Reshaping a nanobody against a cyanobacterial 4'-phosphopantetheinyl transferase domain

The starting design was a nanobody (VHH) set against the strands and nearby loops of its target, a 4'-phosphopantetheinyl transferase domain-containing protein from Cyanobacteriota. All structures were predicted, and each effect came from comparing computed interfaces, not from measurement.

Target sequence, possibly one domain of the protein: MTDKSWKFYNPTSDRTLTLVEVDSLPAIDEERYFTLAERNSFERGERRLQHLGGRLAAKQSILSYMPELSHQDVEIRRLPCGAPAVAFSPRGQITAADVGFGEWLLSISHTSRYAAAWAIGKHN

Starting binder sequence: QVQLQESGGGLVQAGGSLRLSCAASGRTVRLLTVAWFRQTPGKEREFVAAIAWDDGRTLYADSVKGRLTISRGNAKNTVSLQMNVLKPDDTAVYYCAALVIPGDDIEYYWGQGTQVTVSS

Backbone model:
């Protein structure tokens, strides 16, 4: 069952690029789609939905490479330099290693209408 | 309307260099991420290199690391792929792809491709 309160689409056939509609996010089930660490780190203020949407878009793109994983297996963090990075659950770490992914490039941005992420996984 | 246009392909001897360029034209746009892919006949497109426009971070396929360099180009909305120490295995059609912001929208485009041929 893929019933959900929010909307996204993949403009590319490989699904590595995800756009999330920002105005579909206020009713999102945050416990379903974000790890506890992510929920504890969400910014307050007027751009909260855009930042939440950016993380969600990145998770969708990463899951396109490993569709057996869930949103709880993929956590979007910020490096000390401010850039986005991915961390995996123990199950996610095993899956990523099995398919050969080591390094990721994440690009996250938003407009008033969309949050977008392009996730490119480098095979080792 | 936005278009991506590759240039700089051609025939080169093994060990030589080429510089590919990818330029976005049309409506006023802001680039987010640009990537190069390549394709030989009968195979799927292969990731080559990518650059995140805002922070300049790059990623390279292992097969090209140390030989190819992706960077922002000198002209507006342009990305370069410097290709050094070329090998016959680098022969392919090279495509750029870009994520762009035209106004309040986010769009994804492919270029038409440029042929790179590396002779022994």
């Amino acid at each position: 069952m893929t019933d959900k309160s929010w909307k996204f689409y993949n403009p590319t056939s490989d699904r590595t690029l995800t756009l999330v509609e920002v105005d579909s996010l206020p009713a999102i089930d945050e416990e379903r789609y974000f790890t506890l660490a992510e929920r504890n780190s969400f910014e307050r203020g007027e751009r909260r939905l855009q930042h939440l949407g950016g993380r969600l878009a990145a998770k969708q793109s990463i899951l396109s490479y490993m569709p057996e994983l869930s949103h709880q297996d993929v956590e979007i963090r910020r490096l000390p330099c401010g850039a986005p990075a991915v961390a995996f659950s123990p199950r996610g770490q095993i899956t990523a290693a099995d398919v050969g992914f080591g390094e990721w490039l994440l690009s996250i941005s938003h407009t008033s209408r969309y949050a977008a992420a392009w996730a490119i996984g480098k095979h080792n | 309307q936005v278009q991506l246009q590759e240039s700089g392909g051609g025939l080169v001897q093994a060990g030589g260099s080429l510089r590919l360029s990818c330029a976005a034209s049309g409506r006023t746009v802001r680039l987010l991420t640009v990537a190069w892919f390549r394709q030989t006949p009968g195979k799927e497109r292969e990731f080559v290199a990518a650059i995140a426009w805002d922070d300049g971070r790059t990623l390279y396929a292992d097969s090209v690391k140390g030989r190819l360099t992706i960077s922002r180009g000198n002209a507006k909305n342009t990305v370069s792929l410097q290709m050094n120490v070329l090998k016959p295995d680098d022969t392919a059609v090279y495509y750029c792809a870009a994520l762009v912001i035209p106004g309040d929208d986010i769009e994804y485009y492919w270029g038409q491709g440029t042929q790179v041929t590396v002779s022994s």

Numbering runs sequentially along each chain and follows no antibody scheme. The binder's T33 and A35 in CDR1 and L99 in CDR3 gathered around target W118, and T33 also formed a hydrogen bond to target S107. Binder F47 and L59 covered target I120, while framework residue D62 made a salt bridge with target K122. Further along CDR3, the binder reached the target loop bearing T111 and S112.

Round 1 made the swap E107->G in CDR3, where the glutamate had no lasting contact with the target. Interaction was predicted to be strongly favoured, and the variant became the best design so far. The glycine made no lasting contact either, but the binder shifted, its I101 leaving target T111 and its D104 losing hydrogen bonds to target T111 and S112. These losses do not explain the gain, which may have come from a more flexible loop or the removal of a charge.

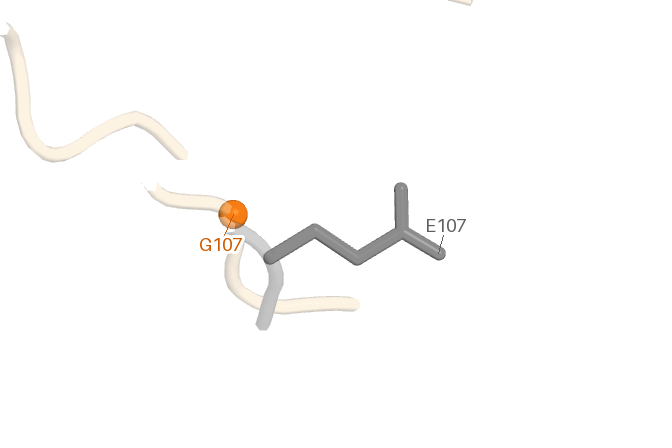
The E107->G site, with no target residue near enough to draw; close-ups show old side chains in gray, new ones in orange and target residues in blue. The close-ups each come from a single predicted structure, whose polar contacts are dashed; the text follows the consensus of the predictions, so the two can differ.

Round 2 tried T33->Y/A35->Y, replacing two small residues that lay against target W118, the first also bonded to target S107. The model indicated a much weaker interface than in the best design so far. It could not place the binder with confidence, perhaps because the two rings did not fit.

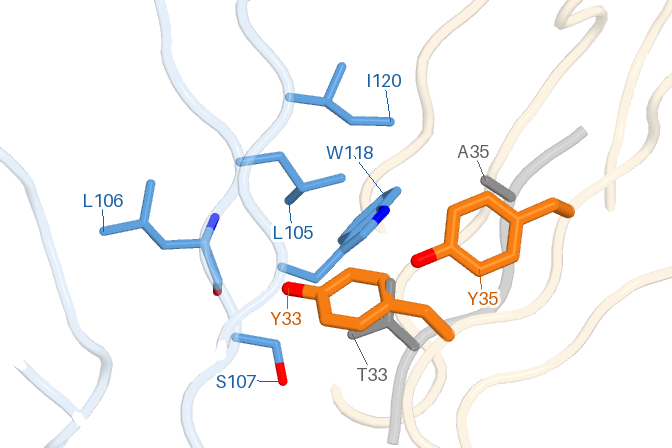
T33->Y/A35->Y with target L105, S107, W118 and I120.

Round 3 tested R30->H/Y108->S. Binder R30 only grazed target S109, whereas Y108 rested on target T12, L17 and W118. Predicted affinity fell steeply, and no reliable binding position emerged. Loss of the tyrosine's broad packing seemed the likelier cause, though neither swap was tested alone.

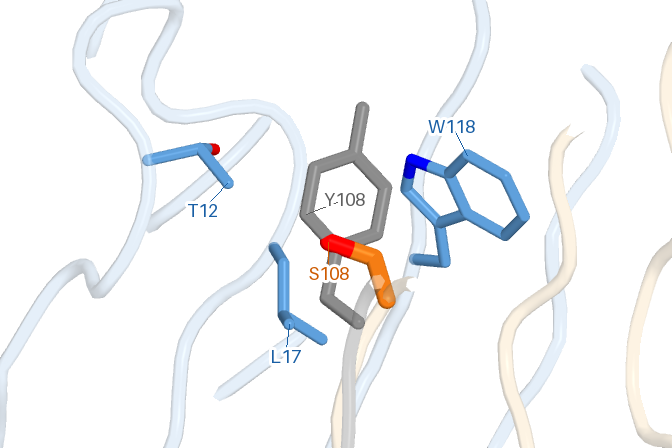
Y108->S with target T12, L17 and W118.

Round 4 made T33->F, exchanging the threonine that bonded to target S107 and touched W118. Binding was computed to be strongly disfavoured. The ring reached target L105, L106, S107, W118 and I120, but the hydrogen bond was gone and binder A35 lost touch with target W118. Wider contact apparently could not replace a close polar fit.

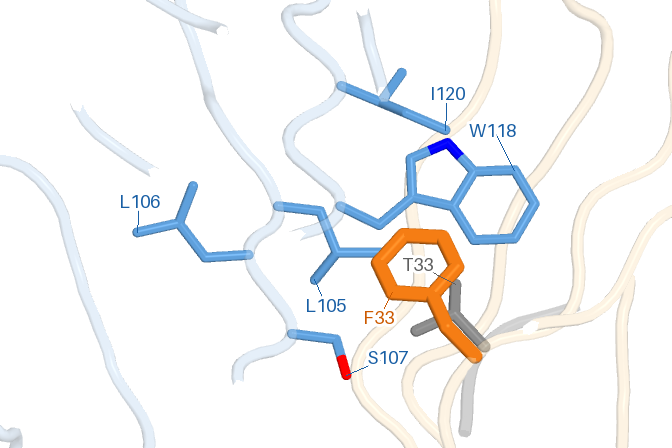
T33->F with target L105, L106, S107, W118 and I120.

Round 5 introduced A52->V in CDR2, where the alanine touched target L105. The model indicated a stronger interface, and the swap was kept. Valine retained that contact, while binder T33 now packed against target S107 and binder D104 regained its bond to target S112. The modest added bulk probably filled spare room beside the strand.

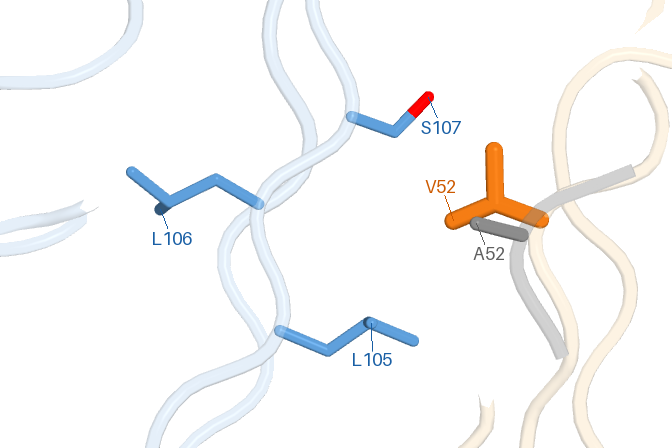
A52->V with target L105, L106 and S107.

Round 6 applied T33->F to this new design, in which the threonine still held target S107 and W118. Expected affinity declined from the best design so far. The ring lay on target L105 and W118, and binder V52 reached target S107, but the hydrogen bond and the packing of binder A35 were again lost, which plausibly outweighed the additions.

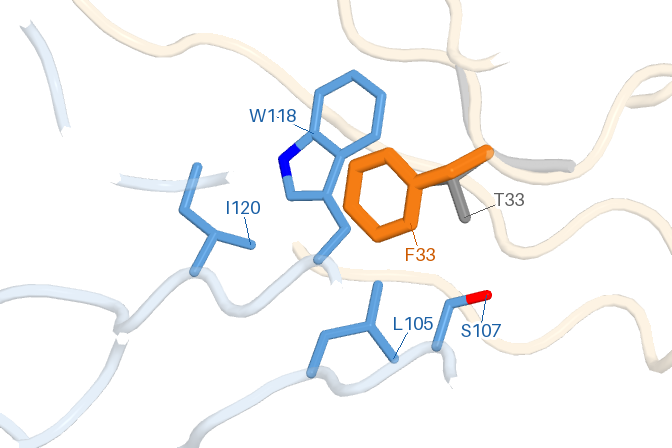
T33->F with target L105, S107, W118 and I120.

Round 7 tried R57->S in CDR2. The arginine lay along target A83 and L105 and formed a hydrogen bond to the backbone of target L106. Interaction was predicted to be disfavoured. Serine scarcely reached A83 and L105, suggesting that this position needed a longer side chain.

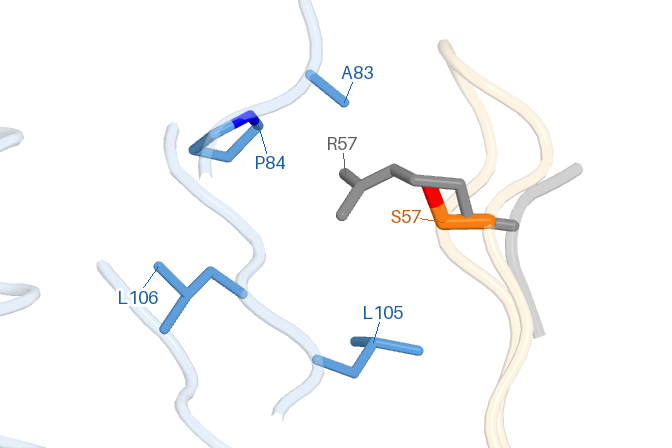
R57->S with target A83, P84, L105 and L106.

Round 8 combined W53->L/D55->N, also in CDR2. The tryptophan had no persistent target contact, and the aspartate only brushed target A83. The modelled interface grew stronger, and both swaps were carried forward. Leucine remained out of steady contact, and asparagine brushed target A83 and P84. Meanwhile, binder L32 left target S109, and binder R57 lost its packing on target L105 and its bond to L106. The contacts do not account for the improvement, and neither swap can be credited alone.

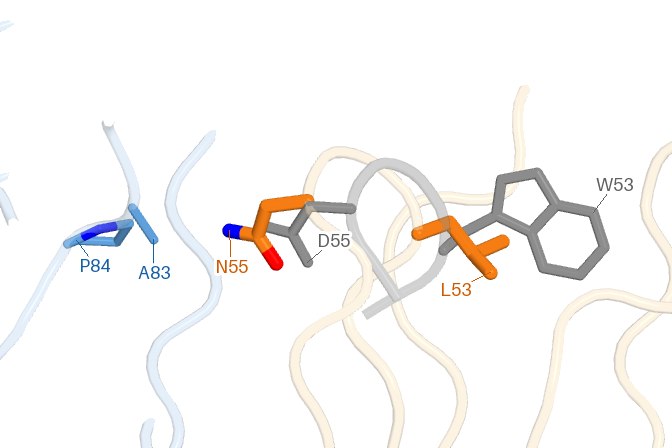
W53->L/D55->N with target A83 and P84.

Round 9 made L99->G, removing a CDR3 side chain that sat against target L17 and W118. Predicted affinity dropped below that of the best design so far. Glycine hardly met W118, binder A35 lost that contact, and binder T33 let go of target S107. New contacts from binder L32, F47 and A50 apparently did not make up for the loosened hydrophobic centre.

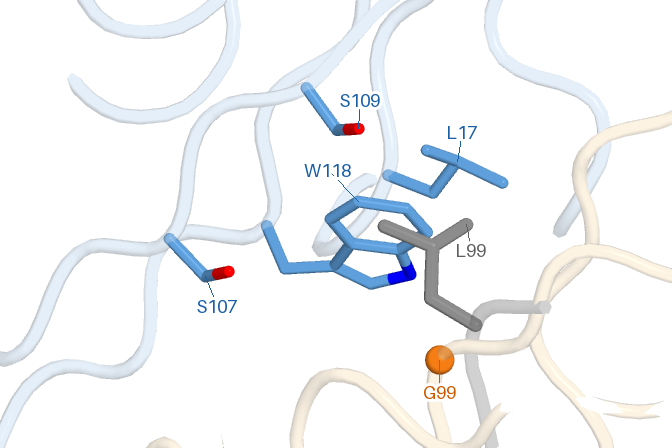
L99->G with target L17, S107, S109 and W118.

Round 10 tested T33->F/V100->M. The threonine engaged target S107 and W118, while the valine had no stable partner on the target. Binding was expected to be heavily disfavoured. Phenylalanine touched the same residues without the hydrogen bond, and methionine found no partner. Binder R57 left target A83 and binder L99 left target W118. The earlier single swaps pointed to the ring as the probable cause.

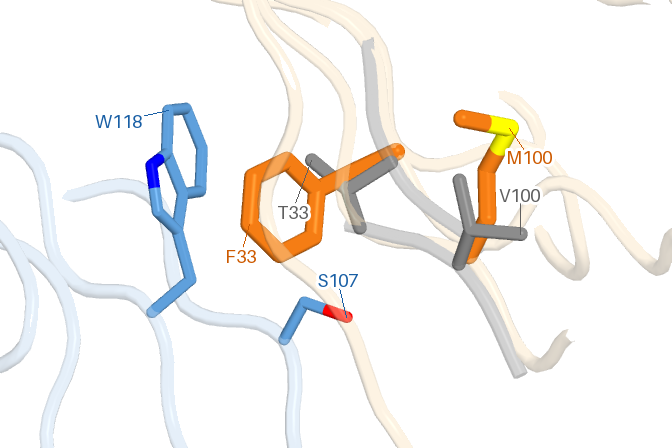
T33->F/V100->M with target S107 and W118.

Round 11 introduced A35->K, where the alanine's methyl group met target W118. According to the model, the interface weakened. Lysine stretched across target W118 and I120, and binder K65 came near the similarly charged target K122. Placing a charge against a hydrophobic patch probably cost more than the extra packing returned.

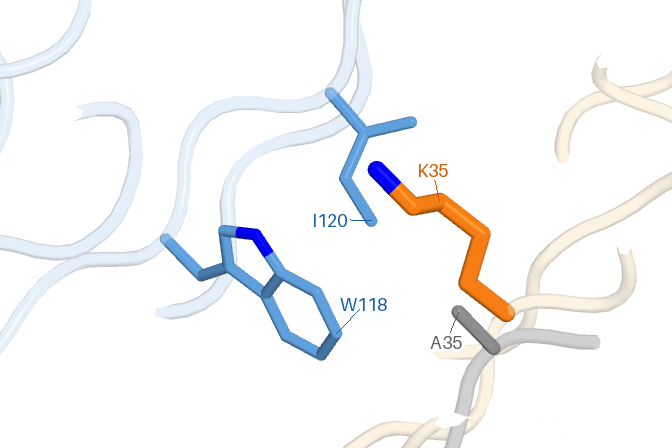
A35->K with target W118 and I120.

Round 12 paired T28->N/T33->F in CDR1. Binder T28 had no regular target contact, while T33 held target S107 and W118. Computed affinity declined sharply. The asparagine gained no contact, and the ring spread over target L105, S107, W118 and I120. Binder R57 left target A83, and binder K65 approached target K122, suggesting that the variant unsettled other parts of the interface.

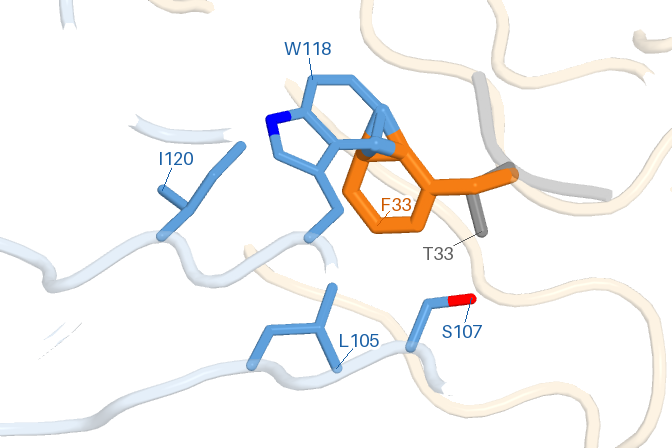
T33->F among target L105, S107, W118 and I120.

Round 13 made T33->F alone on the same design, again removing the hydroxyl bonded to target S107. Interaction was predicted to be strongly disfavoured. The ring's contacts and the changes at binder R57 and K65 recurred, and binder I106 lost target A116. This swap was therefore sufficient for a large predicted loss, probably through both crowding and the missing bond.

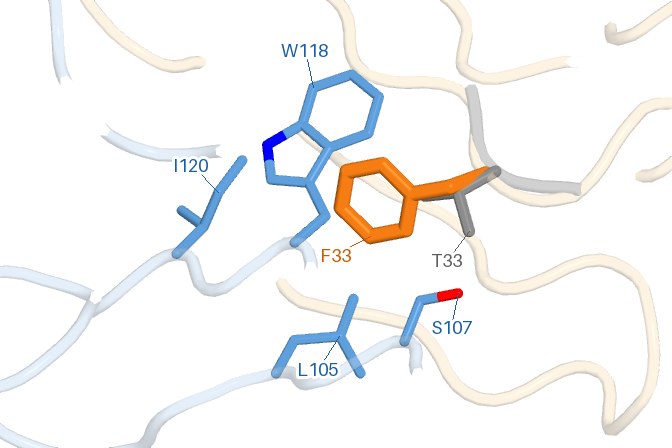
T33->F beside target L105, S107, W118 and I120.

Round 14 tried V52->W/I101->T. The valine rested on target L105 and S107, and the isoleucine on target T111. The model indicated a far weaker interface and gave no dependable placement. Tryptophan may have overfilled the space beside the strand, although the threonine could also have contributed.

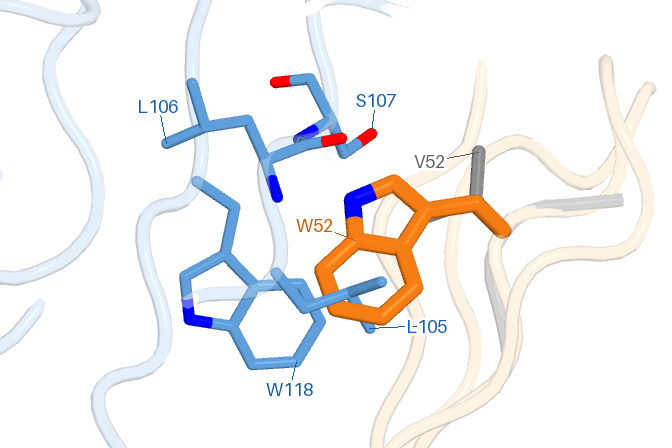
V52->W, laid onto the earlier design's pose, with target L105, L106, S107 and W118.

Round 15 combined I51->M/I106->V. Binder I51 skimmed target L105, and binder I106 lay against target T111 and A116. Expected affinity went down. Methionine likewise only skimmed L105, while valine touched target L19 in place of the former partners. Its shorter reach may have mattered, but the two swaps were not separated.

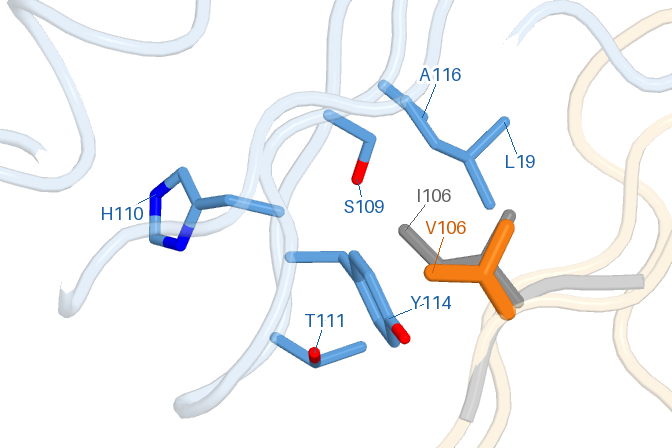
I106->V with target L19, T111, Y114 and A116.

Round 16 made V52->Y at the valine lying against target L105 and S107. Binding was computed to be greatly disfavoured, and the binder's position became uncertain. This single swap supported the inference that the site had room for valine but not for a large aromatic ring.

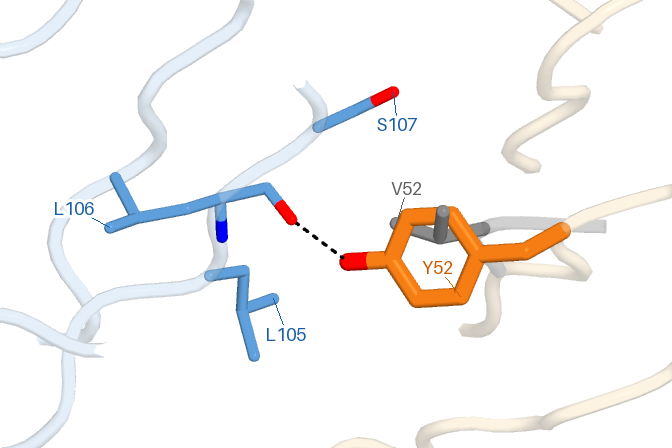
V52->Y with target L105, L106 and S107.

Round 17 tested A35->W at the alanine touching target W118. The modelled interface weakened greatly. The new ring still met W118, but the binder shifted, so that its L99 and Y108 lost that residue and its T33 no longer packed against target S107. The bulky side chain probably pushed its neighbours away from the target.

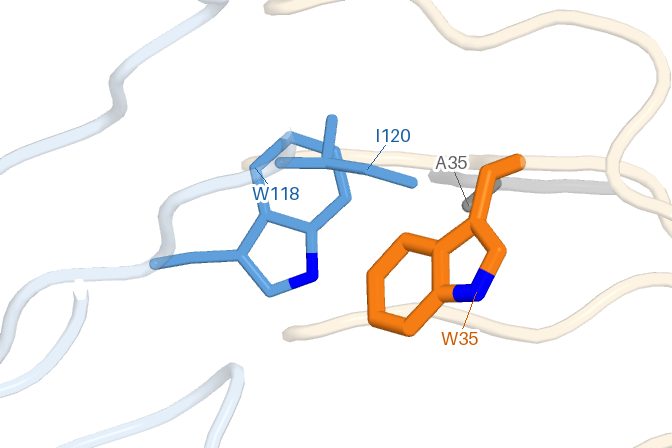
A35->W with target W118 and I120.

The best design overall came from round 8 and carried A52->V/W53->L/D55->N/E107->G. It was predicted to bind far better than the starting design, and its interface was modelled with confidence.

Final binder sequence: QVQLQESGGGLVQAGGSLRLSCAASGRTVRLLTVAWFRQTPGKEREFVAAIVLDNGRTLYADSVKGRLTISRGNAKNTVSLQMNVLKPDDTAVYYCAALVIPGDDIGYYWGQGTQVTVSS

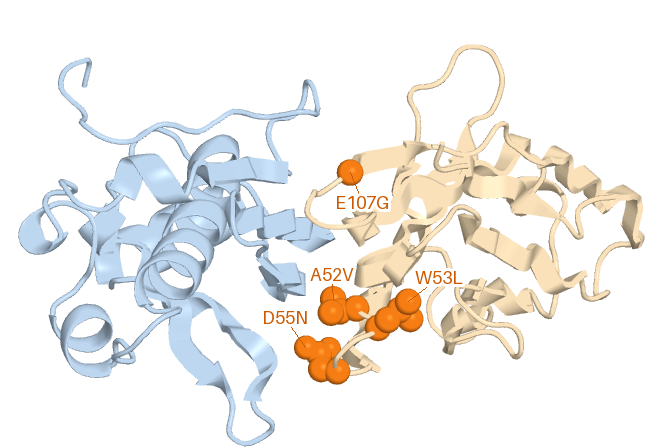
The whole final complex, with the target in pale blue, the binder in pale orange and side chains that differ from the start as orange spheres.

The predictions favoured a binder that fitted closely around target W118 and the neighbouring strands. On the binder, this meant a small hydroxyl-bearing T33 to bond with target S107, a tiny uncharged A35, and larger side chains at L99 and Y108 to cover target L17 and W118. A compact hydrophobic V52 suited target L105, and a long R57 reached target L79 and A83. Around this centre, binder F47 and L59 covered target I120, binder D62 paired with target K122, and binder I101, D104 and I106 held the target's T111 and S112, though none of these was tested alone.

The predictions also favoured binder G107 and the pair L53 and N55, despite their having little or no direct contact. They argued against aromatic rings at binder positions 33, 35 and 52, against lysine at 35, and against cutting back the side chains at 57, 99 and probably 108.